Engineer: The target is UPF0178 protein BM613_11130 from Sulfoacidibacillus.

Target sequence: MRIWVDADACPRGALAIIKEQAMLHGIEITTVSNYNHDLQGSNHLTVDASAQAADMAIVSRMIKGDLVITQDYGLAALALARQGMAISPMGQEFTPQNIDHLLTMRAINAKVRRSSKHAKIRGPSARTREDDLNFQHTLIEVLLRMKSAD

Starting minibinder: SIEELRKLQKFMVEQMKIDFFAQPIFYEDDLFFMVRVKKSKLDDVEDFLEENGFDYSVRPSNKDHVVIIVELKSDDSDEILDLYNELKEIANQ

Backbone model:
């Protein structure tokens, strides 16, 4: 079992947490990005900059029980369909029970943004200490379940 | 030392269970102790932490569990292990 990191949009604080927890739990990391990455104690896969390159690289290589860390709800849905697990760097766990709602809300927000030059749907603010603590807790909980599924 | 703390973290990872786990965590220059317990044990854990002068915060985990973030006064691995063992005993009562 391993952790797949969609590293193109993964905050530096989240990457540090993933590295530490993966080492403590004895789990391999593969980071995927359109740039070269030097995360000691991990594998890295550099892909081209196309929107689907990271998704394709991860989904084609992951197996049941792998964890995917991504902000992309589409990739998260694919990981769940492969019987993997998925979490965001903000500490949101994606589940079969919540993924359709999250995808729907993303599509609604994108449509509102496109249809109004005055729309004020804000993205997340700068990452905070609470965001790092939330991600740490979510990651530890998921890693515990990965070990139990073995 | 950092090496002693990492050995303690690995020990605690090996002991993790659904109804109780704990881990020292670093955030910037601060050291915290993250603890998960059943909601039914929260009052006893809070009483212990307050009696021993720890600052802490509580956050939800799932419907049956809570997470407690304890501010650590010291990076001494023996003191952290003692805290771990006390909390583990309370959680297993």

Analyst: Every structure and outcome here is a computed prediction, not a measurement.

Engineer: What happens with F32G and N62P in the binder?

Analyst: The pair is predicted to be harmless but no improvement, so the starting sequence remains the working design. Glycine removes the strand 2 ring that lay against target R129, while position 62 still only grazes target E141. Binder Y27 loses some contacts but reaches target L133, and such shifts may offset the missing ring.

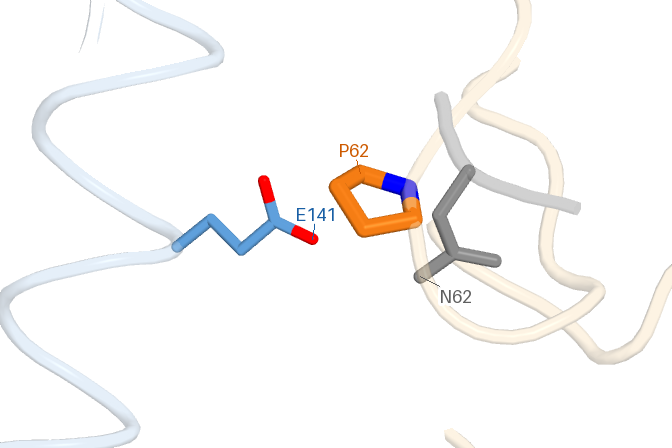
N62P beside target E141, with the old side chain gray, the new one orange and target residues blue. Here and below, any dashes link polar atoms that lie close in one sampled model; some don't hold up in repeat predictions, and the text doesn't count them.

Engineer: And M34F with R59E?

Analyst: Predicted binding is much weaker, with no reliable bound structure. In the working design, M34 on strand 2 rests against target Q136 and H137, and R59 on strand 3 forms a salt bridge with target E130. Glutamate would put like charges together, a plausible cause, though the bulkier phenylalanine may contribute.

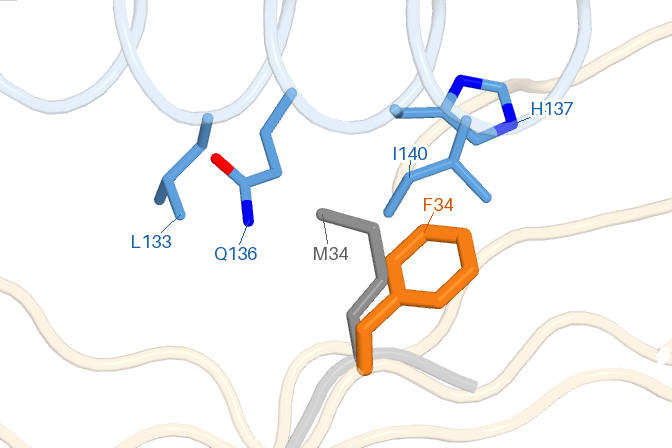
M34F laid onto the earlier design's pose, near target L133, Q136, H137 and I140.

Engineer: How do R6L and V13S fare?

Analyst: The calculation strongly disfavors them and cannot place the binder with confidence. Both sit on helix 1, where R6 hardly reaches target L24 but V13 nestles against target L24 and H25. A small, polar serine probably covers that patch poorly, although its effect is not isolated.

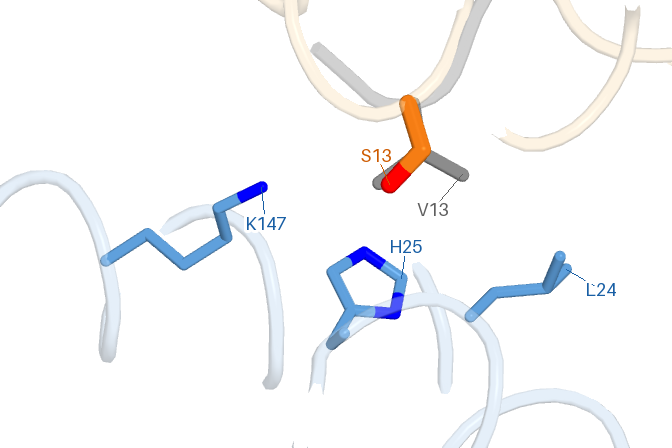
V13S with target L24, H25 and K147.

Engineer: What about K17Q with R59L?

Analyst: This variant is predicted to bind far more weakly, and its placement is uncertain. The binder's loop residue K17 only brushes target L144, whereas leucine at 59 cannot pair with target E130. Losing that positive charge may be costly even without reversing it.

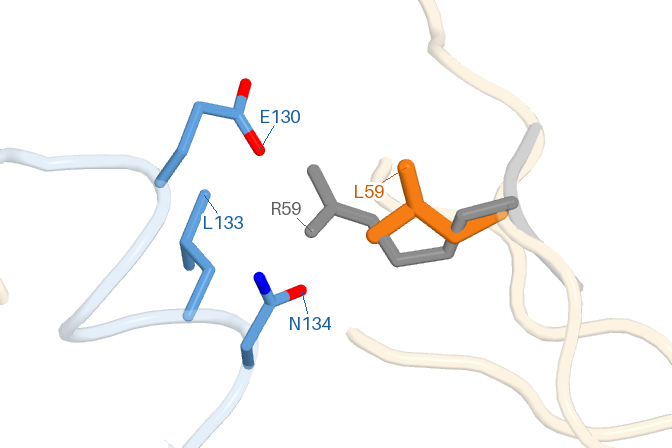
R59L superimposed on the earlier design's pose, near target E130, L133 and N134.

Engineer: And Q9F with M34G?

Analyst: They are predicted to be very harmful, leaving no dependable model of the complex. Binder Q9 ordinarily lies against target L24. Glycine at 34 removes the side chain covering target Q136 and H137 and may loosen its strand, but either change could be responsible.

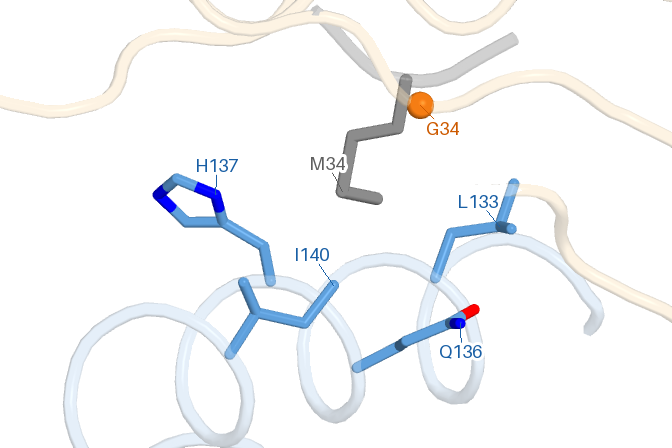
M34G facing target L133, Q136, H137 and I140.

Engineer: What do R6K and I25L do?

Analyst: Predicted binding is about the same, so neither is kept. Lysine 6 forms a salt bridge with target E20, and leucine 25 on strand 1 meets target Q136 as isoleucine did. Binder M34 gains contact with target I140 while M16 loses it, suggesting that contacts are mostly being traded.

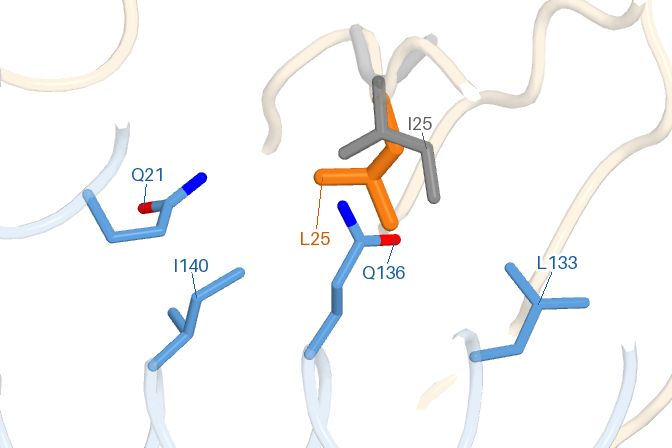
I25L among target Q21, L133, Q136 and I140.

Engineer: How about Q23M and S61E?

Analyst: They are predicted to weaken binding greatly, and no clear binding arrangement emerges. Both replace hydrogen-bonding residues: binder Q23 pairs with target Q21, and binder S61 with target H137. Methionine lacks the amide for the first bond, and glutamate may be repelled by nearby target E141.

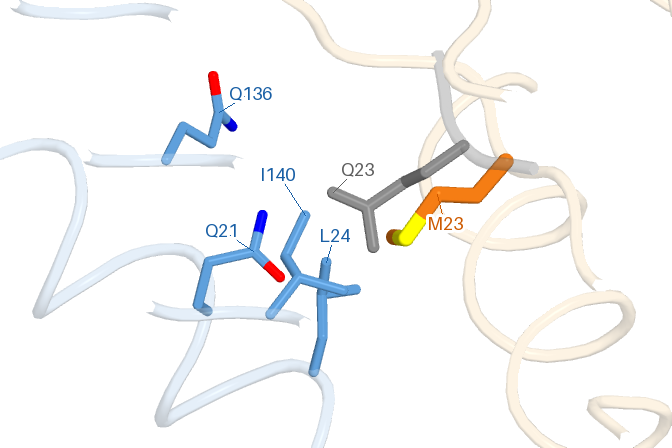
Q23M with target Q21, L24, Q136 and I140.

Engineer: And I18V with S61Y?

Analyst: Predicted binding is weaker, without a trustworthy structure to inspect. Valine shortens the loop side chain that leans on target L144, and tyrosine may be too large for serine's place beside target H137.

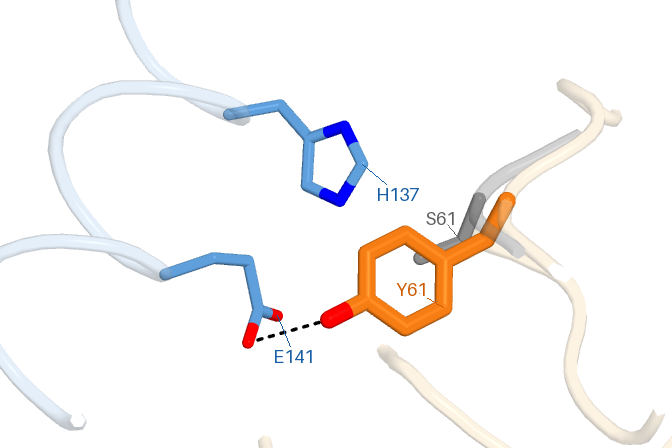
S61Y next to target H137 and E141.

Engineer: What comes of D30E and V37L?

Analyst: These changes are predicted to be helpful, and both enter the working design. Neither new residue, both on strand 2, holds a steady contact with the target; previously D30 just skimmed target R129. Elsewhere, binder I69 gains contact with target L133 and binder S61 loses its hydrogen bond to target H137. The contacts do not clearly explain the gain.

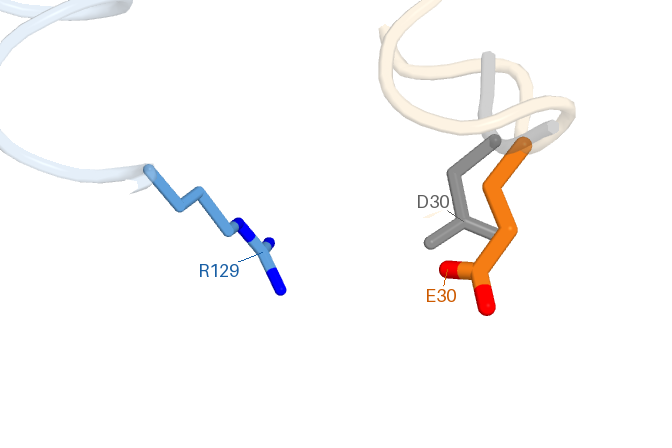
D30E near target R129.

Engineer: What about V13S together with F21V?

Analyst: Binding is predicted to be far weaker, and the binder has no convincing position. Besides altering the contact with target L24 and H25, this variant removes the strand 1 ring that covers target I140 and L144. Both changes shrink nonpolar side chains, so lost hydrophobic packing is a likely reason.

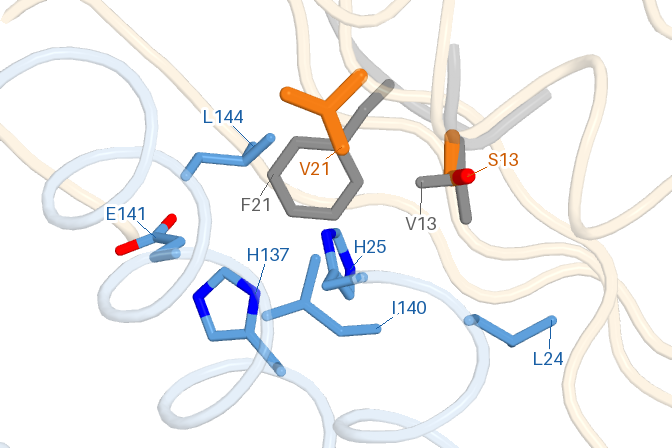
F21V and V13S with target L24, H25, I140 and L144.

Engineer: And F32Y with R59K?

Analyst: The calculation disfavors this pair. Tyrosine hydrogen-bonds to target R129 and touches target L133, while lysine keeps the salt bridge to target E130. However, binder K10, M16 and I18 lose their respective contacts with target L24, I140 and L144. Those losses may outweigh the local gains.

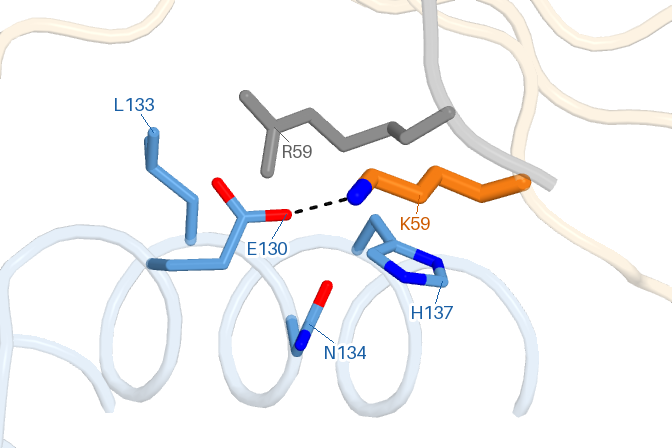
R59K with target E130, L133, N134 and H137.

Engineer: How do Y27W and I69E compare?

Analyst: They are predicted to weaken binding. Tryptophan on strand 1 keeps tyrosine's packing against target R129 and D132 but loses the hydrogen bond to the R129 backbone. On strand 4, glutamate 69 meets target H137 instead of L133, and putting a charge beside that leucine may carry a cost.

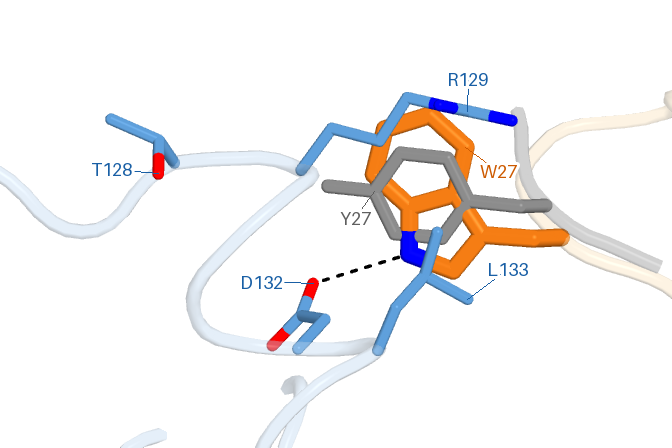
Y27W against target T128, R129, D132 and L133.

Engineer: What of I25M and S61G?

Analyst: The variant is predicted to bind more weakly. Methionine keeps contact with target Q136 and adds L133, position 61 remains marginal, and binder N62 gains a hydrogen bond to target E141. These contacts do not account for the decline, though glycine could make strand 3 too flexible.

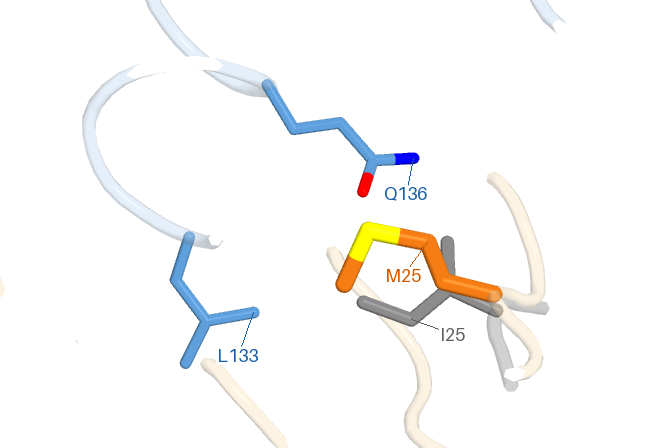
I25M beside target L133 and Q136.

Engineer: And F32Y with R36Q?

Analyst: Predicted binding is stronger, and the working design takes both changes. Tyrosine keeps the packing against target R129 and adds a hydrogen bond to it. Glutamine 36 on strand 2 exchanges a salt bridge with target E141 for hydrogen bonds to both target H137 and E141, which may suit an amide that can donate and accept. F32Y also appeared in a disfavored variant, so the accompanying change seems to matter.

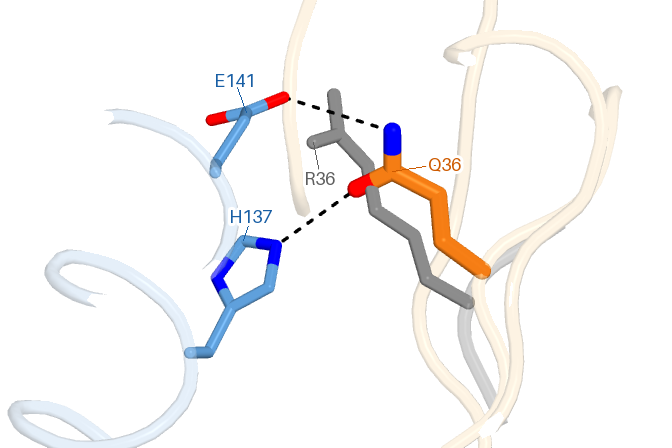
R36Q with target H137 and E141.

Engineer: What happens with K17T and M34Y?

Analyst: They are predicted to be very harmful. Position 17 still scarcely meets target L144. Tyrosine 34 hydrogen-bonds to target H137 and reaches I140 but leaves Q136, while binder Q36 loses its own bond to that histidine. A rigid ring may disturb neighbors that flexible methionine accommodates.

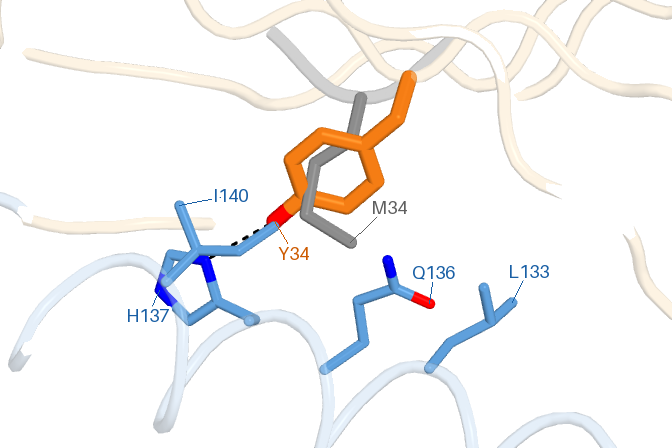
M34Y among target L133, Q136, H137 and I140.

Engineer: And I25V with S57R?

Analyst: The pair is predicted to strengthen binding and is carried forward. Serine 57 on strand 3 had no lasting target contact, but arginine reaches target E130 to form a salt bridge. Valine still rests against target Q136, and the backbone of binder F26 gains a hydrogen bond to that residue. These gains plausibly outweigh the hydrogen bonds lost to target K147 and D132, though neither change can take sole credit.

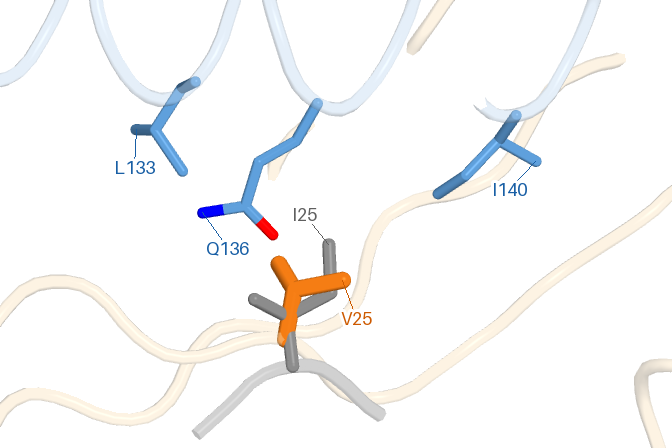
I25V near target L133, Q136 and I140.

Engineer: Which design is best overall?

Analyst: The one carrying I25V, D30E, F32Y, R36Q, V37L and S57R. It has a confidently modelled interface and is predicted to bind far more tightly than the start.

Final sequence: SIEELRKLQKFMVEQMKIDFFAQPVFYEDELYFMVQLKKSKLDDVEDFLEENGFDYRVRPSNKDHVVIIVELKSDDSDEILDLYNELKEIANQ

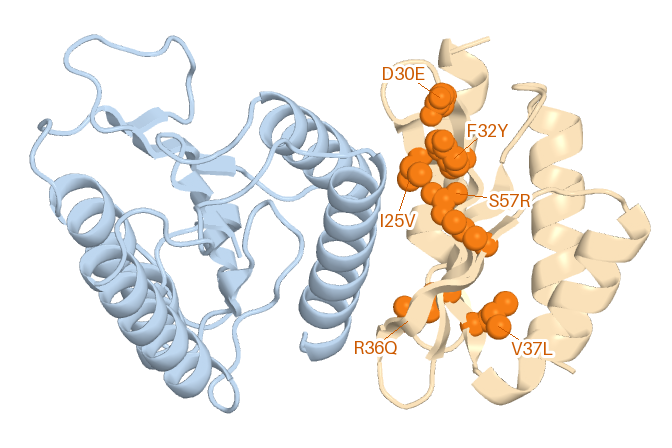
The final complex, with the target pale blue, the binder pale orange and changed side chains as orange spheres.

Engineer: So what does this target want from a binder?

Analyst: The predictions favor nonpolar cover for the target's helices: binder V13 against target L24 and H25, binder M16, I18 and F21 over the patch around target I140 and L144, and a flexible M34 across target L133, Q136 and H137. A compact valine at binder position 25 suffices against target Q136.

Around that packing, they favor matched polar partners. Binder R57 and R59 pair with target E130, while binder Y27, E30 and Y32 surround target R129. The binder's amides supply hydrogen bonds, Q23 to target Q21 and Q36 to target H137 and E141, a pair that binder S61 also reaches.

They disfavor variants that remove the positive charge at binder position 59, put serine at 13, shrink 18 or 21, place glycine or an aromatic ring at 34, or replace S61. Because every change came with a partner, these preferences are inferences. An added contact is also no guarantee of stronger predicted binding, so each change is best judged by what happens across the whole interface.